The target is a DUF4180 domain-containing protein from Adhaeribacter.

Target sequence: MLVFIYAELQPDSAYTYQKPILTKIKSSFPKVNSLDVDAYSEEFLVSQACQLIEQADRCGIYFNSPDPEISLGSTIRLVEVLIRRQQKNLVILNGEHQRLERLFSNRAQLTFFKNPGEQLLFQYLKDLYS

Starting nanobody binder, numbered sequentially along the chain: QVQLQESGGGLVQAGGSLRLSCAASGTTISNRMAGWYRQAPGKEREFVATIAYNGWPVYADSVKGRFTISRDNAKNTVYLQMNSLKPEDTAVYYCAVYEDYSGSYAYWGQGTQVTVSS

Computed backbone of the complex, before any changes:
Amino acid sequence: MLVFIYAELQPDSAYTYQKPILTKIKSSFPKVNSLDVDAYSEEFLVSQACQLIEQADRCGIYFNSPDPEISLGSTIRLVEVLIRRQQKNLVILNGEHQRLERLFSNRAQLTFFKNPGEQLLFQYLKDLYS
Amino acid sequence: QVQLQESGGGLVQAGGSLRLSCAASGTTISNRMAGWYRQAPGKEREFVATIAYNGWPVYADSVKGRFTISRDNAKNTVYLQMNSLKPEDTAVYYCAVYEDYSGSYAYWGQGTQVTVSS
């Protein structure tokens, strides 16, 4: 199963509910099971995202963080599941986030980088889901 | 000052091979993504290959199965092994090295010419 998770850390995501990158990912990879969550998502939605990650053969996750010190809120559960996987993971941080950078750096079982341009992002996603 | 020096370009017959090297100085590449891009005359610069800090390589469709990107962190060097070369591979090849754990800011080399004759 191919999985993509979009994790919004901005508390007022209703004002940014247009997610151009997620729209492009869905159209580019129609076989990928995608879900978007935010830091204030209900436990059911976060649990559903965690289940997708646990069942995935190939998992990509994209964190959107405009504030380097913002709370992860309920999305910390996604991090916990991701770092325990032995399968191929791609983790992208758009923006800055001190805790995520520390948690994901120096982990050989996943590929982490921040602030890729769209072209580079899609080159890695294409390889991940092929 | 970060400097990238490409080498290994030249003239080669179609079907031949070349190995490009990119030696970095002024920084270490251990936590950095690195890559190769190319530009043919009258065309835009295009992606060829990248390699993540953990060794995950990604290739353009046009070079898959023929080109291999690799890194040697002890020598602070990135390589591109190019096999089964075609005239369409003729271009100036540029090395790129990114900031630590980043995909947004790259240092670039001056380029090395690869010419494939038929």
């Amino acid at each position: 199963m191919l999985v993509f998770i979009y994790a919004e850390l901005q508390p007022d995501s209703a004002y940014t509910y247009q997610k151009p990158i997620l729209t492009k990912i869905k159209s580019s990879f129609p076989k990928v099971n995608s879900l978007d969550v935010d830091a204030y998502s209900e436990e059911f939605l976060v649990s559903q995202a965690c289940q997708l990650i646990e069942q995935a053969d190939r998992c990509g996750i994209y964190f959107n963080s405009p504030d380097p010190e913002i709370s992860l809120g309920s999305t910390i559960r996604l991090v916990e599941v991701l770092i325990r996987r032995q399968q191929k993971n791609l983790v992208i941080l758009n923006g800055e986030h001190q805790r995520l950078e520390r948690l994901f750096s120096n982990r050989a079982q996943l590929t982490f980088f921040k602030n890729p341009g769209e072209q580079l992002l899609f080159q890695y996603l294409k390889d991940l889901y092929s | 000052q970060v400097q990238l020096q490409e080498s290994g370009g030249g003239l080669v017959q179609a079907g031949g091979s070349l190995r490009l090297s990119c030696a970095a100085s002024g920084t270490t590449i251990s936590n950095r993504m690195a890559g190769w891009y190319r530009q043919a005359p009258g065309k835009e610069r295009e992606f060829v290959a990248t390699i993540a800090y953990n060794g995950w390589p990604v290739y353009a469709d046009s070079v898959k199965g023929r080109f291999t990107i690799s890194r040697d962190n002890a020598k602070n060097t990135v390589y591109l092994q190019m096999n089964s070369l075609k005239p369409e591979d003729t271009a100036v090849y540029y090395c790129a090295v990114y900031e630590d754990y980043s995909g947004s800011y790259a240092y670039w080399g001056q380029g090395t010419q690869v010419t494939v004759s038929s």

Every structure and outcome here is a computed prediction about the interface, not a laboratory measurement.

## Mutant 1

Problem: What happens when we change the binder's serine 102 to isoleucine, in the CDR3 loop?

Solution: Predicted binding is much weaker, so the starting design remains the running best. Serine only grazes target Phe113 and Lys114, whereas isoleucine rests against Lys114. Binder Lys64 gains a salt bridge to target Asp127, but hydrogen bonds from binder Ala52 to target Tyr124 and binder Tyr101 to the target's Asn106 backbone disappear. The bulk may shift the fit.

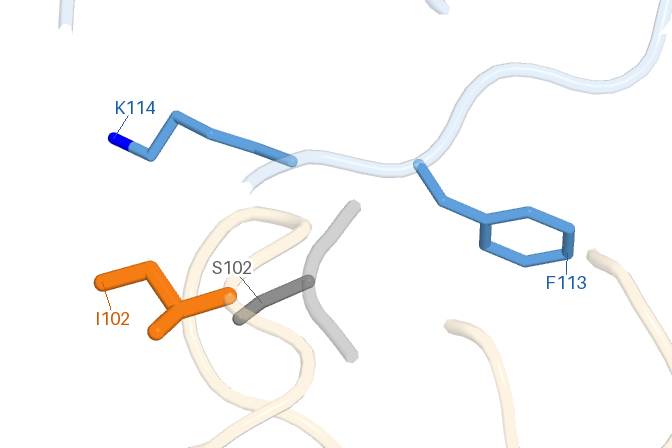
Serine 102 to isoleucine beside target Phe113 and Lys114, with the old side chain gray, the new orange and the target blue. Throughout, dashed lines are the polar contacts of just the one model drawn; the text follows the consensus of the predictions, so the two can differ.

## Mutant 2

Problem: How does serine 104 to tyrosine, also in CDR3, fare?

Solution: It weakens predicted binding. Both residues lie against target Asn115 and share a backbone hydrogen bond with it, so the contacts do not explain the loss.

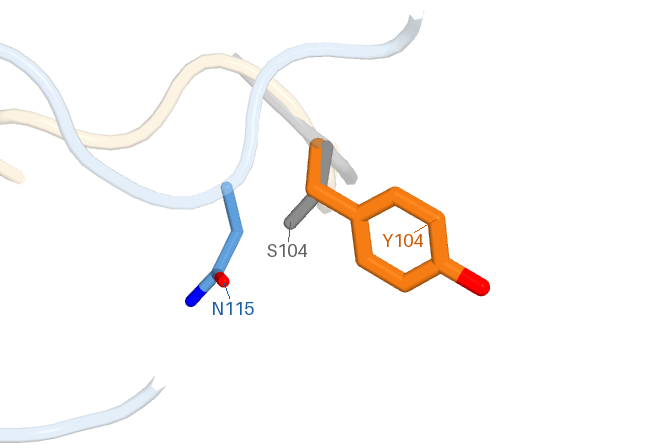
Serine 104 to tyrosine beside target Asn115.

## Mutant 3

Problem: What about serine 102 to threonine, which adds a methyl group?

Solution: Predicted binding is weaker. Threonine turns a glancing contact into a hydrogen bond with the target's Lys114 backbone, but binder Ala52 loses its bond to target Tyr124. As with isoleucine, extra bulk may disturb the interface elsewhere.

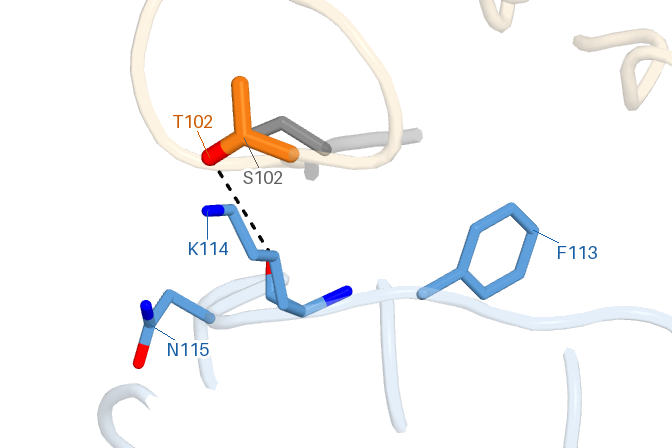
Serine 102 to threonine with target Phe113, Lys114 and Asn115.

## Mutant 4

Problem: In CDR1, what follows from changing asparagine 31 to lysine?

Solution: Predicted binding is stronger, and Lys31 joins the running best. Either residue only brushes target Asn106. The positive charge might matter, but no new contact accounts for the gain.

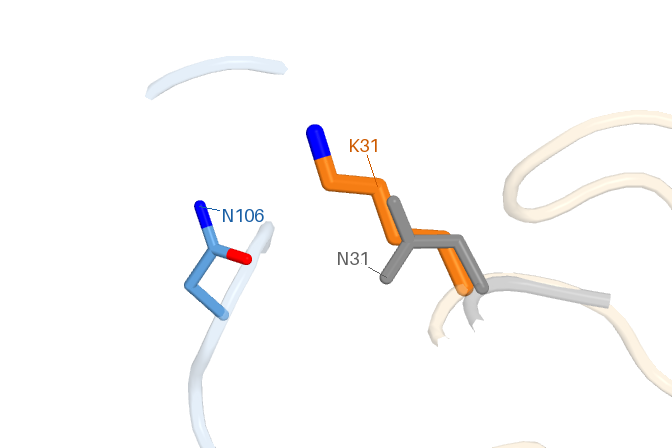
Asparagine 31 to lysine near target Asn106.

## Mutant 5

Problem: What would you expect from serine 104 to glycine?

Solution: Binding is predicted to be much weaker. In the running best, serine hydrogen-bonds to the backbone of target Asn115. Glycine bonds there too, but binder Tyr53 no longer rests on target Phe112. Lacking a side chain, glycine may make the loop too flexible.

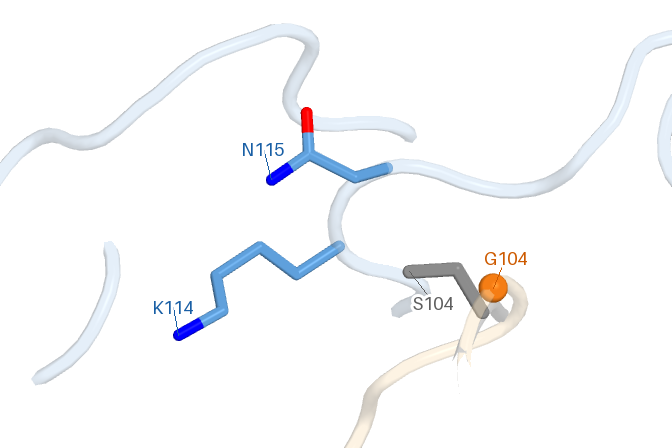
Serine 104 to glycine with target Lys114 and Asn115.

## Mutant 6

Problem: Moving to CDR2, what does isoleucine 51 to phenylalanine do?

Solution: It makes predicted binding much weaker. Isoleucine hardly reaches target Tyr124, and the mutant cannot be placed reliably on the target, so its contacts are unknown. Possibly Ile51 supports the loop's shape in a way a ring cannot.

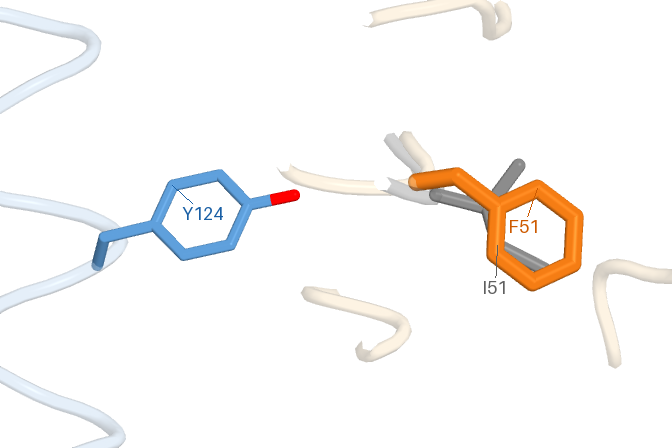
Isoleucine 51 to phenylalanine, overlaid on the earlier design's pose, near target Tyr124.

## Mutant 7

Problem: Next door in CDR2, how does threonine 50 to valine compare?

Solution: Stronger binding is predicted, and Val50 is carried forward with Lys31. Threonine's hydrogen bond to target Tyr124 gives way to contact with target Leu120. Valine has a similar shape but a methyl in place of the hydroxyl, which probably suits this nonpolar part of the target helix.

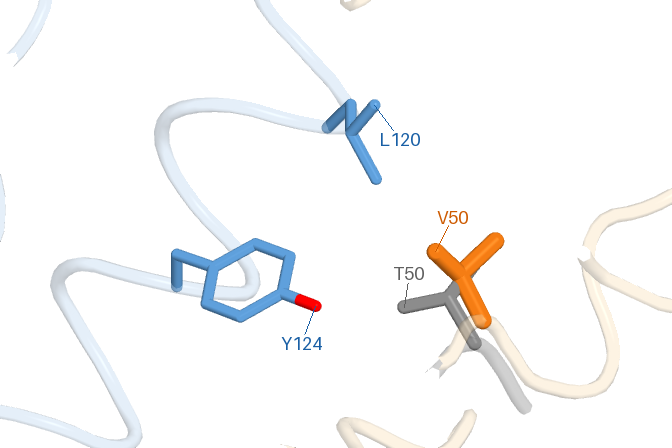
Threonine 50 to valine with target Leu120 and Tyr124.

## Mutant 8

Problem: What if we change isoleucine 51 to methionine?

Solution: Predicted binding weakens. Both side chains merely skim target Tyr124, but binder Asn54 loses its hydrogen bond to the target's Ala108 backbone. This fits the idea that Ile51 helps position CDR2.

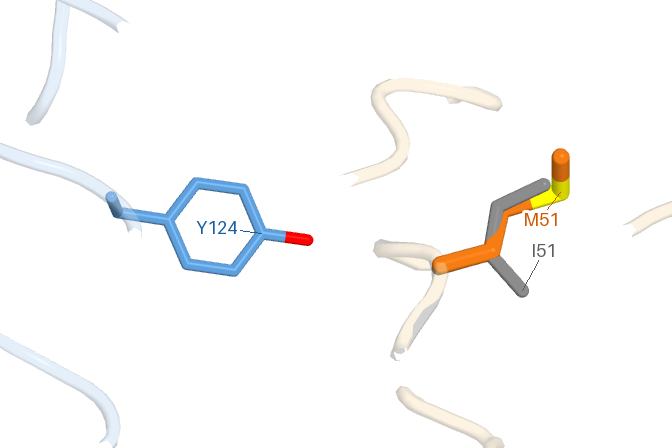
Isoleucine 51 to methionine near target Tyr124.

## Mutant 9

Problem: Back in CDR1, what comes of methionine 33 to leucine?

Solution: The mutant has stronger predicted binding, so the running best now includes Leu33. Methionine touches target Phe113 and Leu120, while leucine keeps only Phe113. Contacts alone do not explain the gain, though a less flexible hydrophobic side chain may cost less to hold in place.

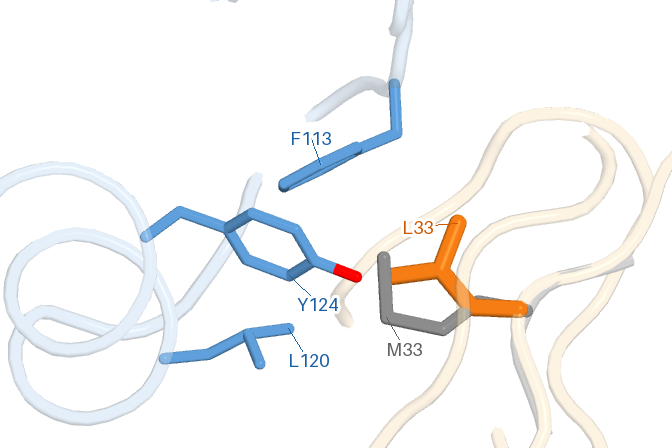
Methionine 33 to leucine with target Phe113, Leu120 and Tyr124.

## Mutant 10

Problem: How does CDR3 respond to serine 102 to tyrosine?

Solution: Predicted binding becomes much weaker. Tyrosine leans on target Lys114 and hydrogen-bonds to it, where serine scarcely made contact. Target Leu120 meanwhile gains binder Leu33 as a partner but loses binder Tyr98. Together with isoleucine and threonine, this suggests that staying small matters more here than adding local contacts.

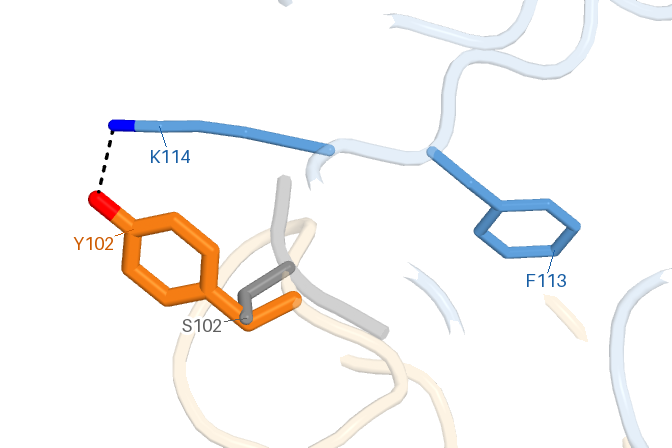
Serine 102 to tyrosine beside target Phe113 and Lys114.

## Mutant 11

Problem: What does tryptophan 56 to tyrosine, an aromatic swap in CDR2, bring?

Solution: Much weaker binding is predicted. Tryptophan spreads across target Lys88, Leu90, Thr111, Tyr124 and Leu128. Tyrosine keeps the hydrogen bonds to target Tyr124 and Asp127 and sits against those residues and Thr111, but loses Lys88, Leu90 and Leu128. Its ring seems too small to cover this largely hydrophobic patch.

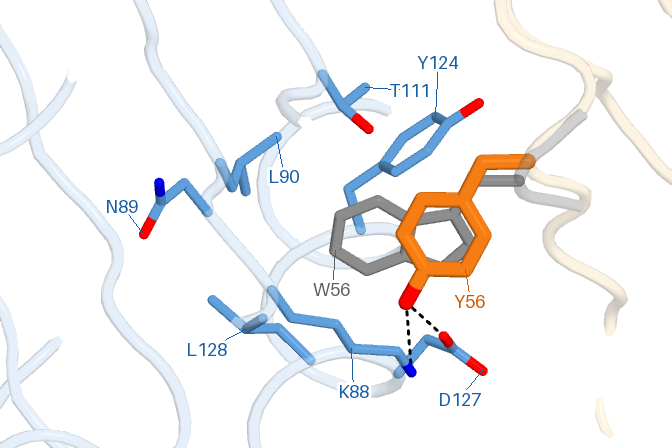
Tryptophan 56 to tyrosine among target Lys88, Leu90, Thr111, Tyr124, Asp127 and Leu128.

## Mutant 12

Problem: What is the effect of tyrosine 101 to glutamine in CDR3?

Solution: Predicted binding is weaker. Glutamine retains contact with target Phe112 and the backbone bond to Lys114, but gives up tyrosine's contact with Ser105 and hydrogen bonds to Asn106. Binder Leu33 gains target Tyr124, while binder Tyr53 stops resting on Phe112. The rigid ring at 101 probably delivers its hydroxyl to the target loop.

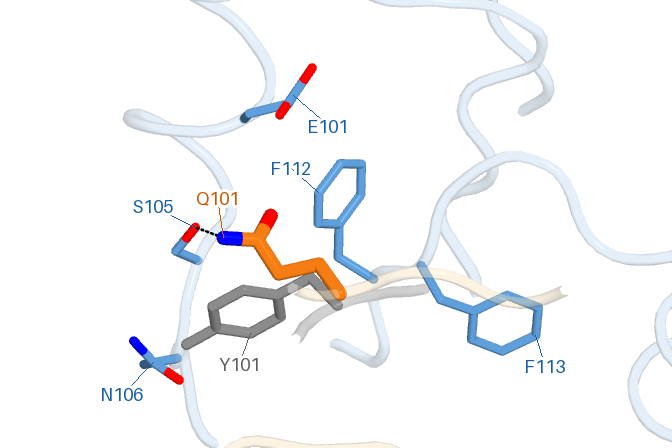
Tyrosine 101 to glutamine with target Ser105, Asn106, Phe112 and Phe113.

## Mutant 13

Problem: And tyrosine 53 to lysine, in CDR2?

Solution: This gives weaker predicted binding. Tyrosine lies against target Phe112 and hydrogen-bonds to the backbone of Leu110 and Phe112; lysine bonds to the Ser105 backbone instead. Binder Asn54 also loses its bonds to target Ala108 and Leu110, and binder Tyr98 leaves target Leu120. New contacts with target Tyr124 and Asp127 apparently cannot offset the looser hold on the strand.

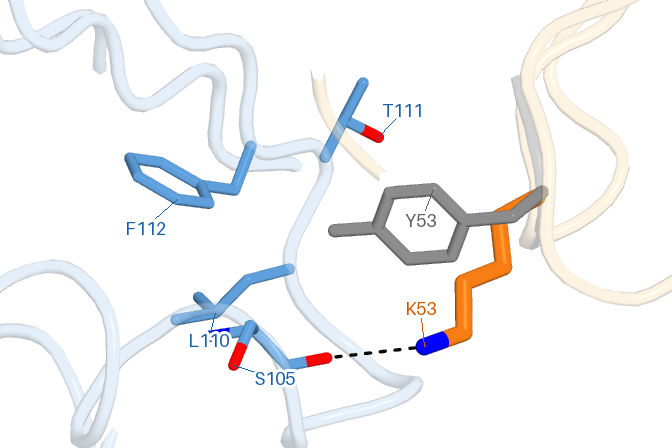
Tyrosine 53 to lysine with target Ser105, Leu110, Thr111 and Phe112.

## Mutant 14

Problem: Where does tyrosine 53 to isoleucine lead?

Solution: Predicted binding is far weaker than in the running best. Isoleucine makes no lasting target contact, forfeiting tyrosine's hold on Leu110 and Phe112. Binder Trp56 gains contact with target Asp127, while binder Tyr98 loses target Leu120. A short, nonpolar side chain probably lacks both the reach and the hydrogen bonding this site needs.

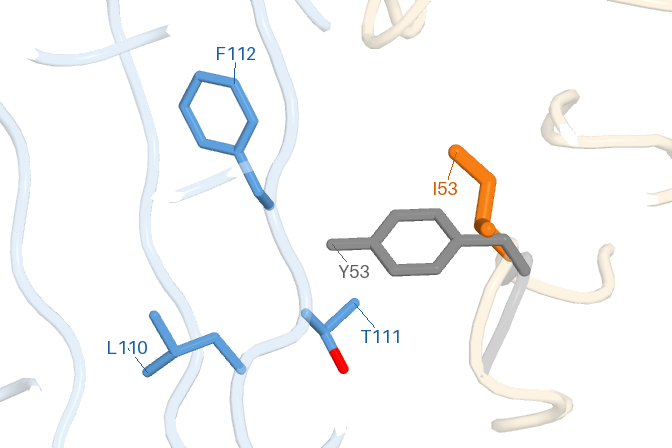
Tyrosine 53 to isoleucine with target Leu110, Thr111 and Phe112.

## Mutant 15

Problem: What do you expect from tyrosine 101 to serine?

Solution: The prediction is much weaker binding. Serine still touches target Phe112, but loses Ser105, Asn106 and even the Lys114 backbone bond that glutamine kept. Binder Lys31 and Tyr53 now meet target Asn106, apparently without replacing what the ring supplied.

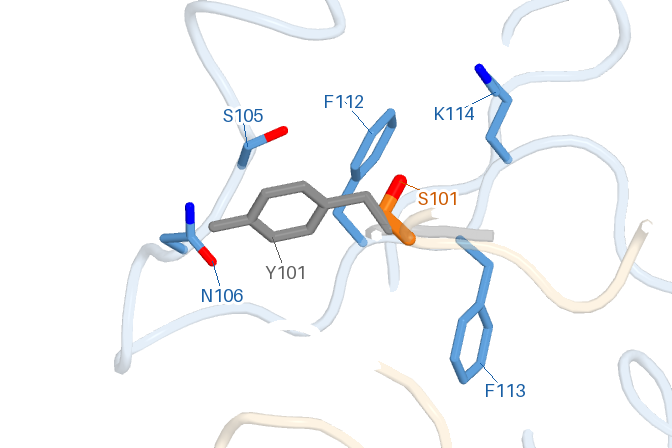
Tyrosine 101 to serine with target Ser105, Asn106, Phe112, Phe113 and Lys114.

## Mutant 16

Problem: How does leucine 33 to glutamine fare in CDR1?

Solution: Predicted binding is much weaker. Both residues contact target Phe113, so the likely difference is chemistry. Leucine and methionine are nonpolar, whereas glutamine may bury an amide without a hydrogen-bonding partner.

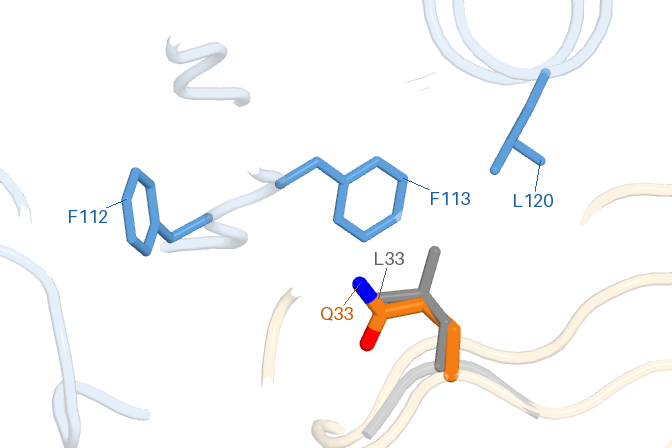
Leucine 33 to glutamine with target Phe112, Phe113 and Leu120.

## Mutant 17

Problem: What happens with serine 104 to lysine?

Solution: Predicted binding is essentially unchanged, and the running best keeps serine. Lysine lies along target Asn115 instead of hydrogen-bonding to its backbone, perhaps an even trade. Size alone therefore seems not to explain tyrosine's result here.

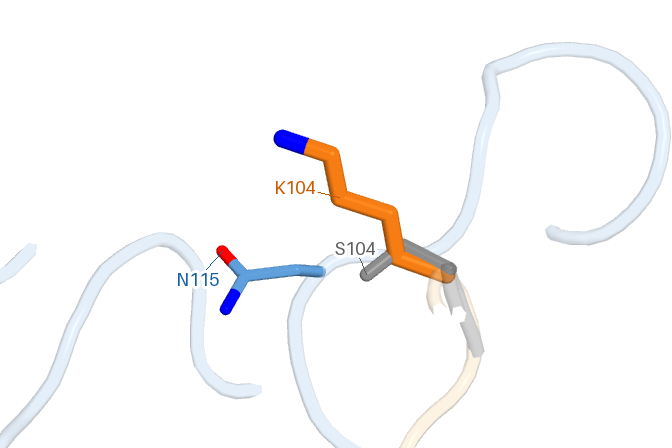
Serine 104 to lysine beside target Asn115.

## What this target wants

The overall best design combines asparagine 31 to lysine, threonine 50 to valine and methionine 33 to leucine. Its predicted binding is much stronger than the starting design's, and its interface is modelled with confidence.

Final sequence: QVQLQESGGGLVQAGGSLRLSCAASGTTISKRLAGWYRQAPGKEREFVAVIAYNGWPVYADSVKGRFTISRDNAKNTVYLQMNSLKPEDTAVYYCAVYEDYSGSYAYWGQGTQVTVSS

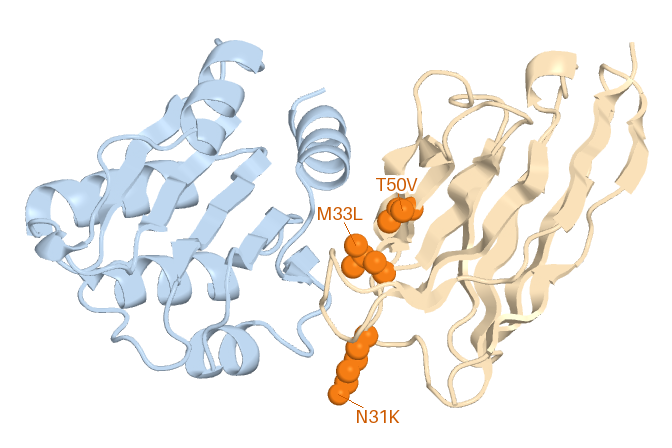
The final complex, with the target pale blue, the binder pale orange and the changed side chains as orange spheres.

The predictions favor large aromatic anchors on the binder: Trp56 spanning the target's strands and helix, Tyr53 holding the backbone of target Leu110 and Phe112, and Tyr101 reaching target Ser105 and Asn106. They also favor compact nonpolar side chains, with binder Leu33 against target Phe113 and binder Val50 against target Leu120. Lysine is preferred to asparagine at binder position 31, for reasons that remain unclear.

Around these anchors, the predictions favor keeping the binder's Ile51, a small serine at 102, and serine or lysine at 104. They argue against shrinking the aromatic anchors, putting a polar amide at 33, using glycine or tyrosine at 104, or enlarging 102, even when that adds local contacts.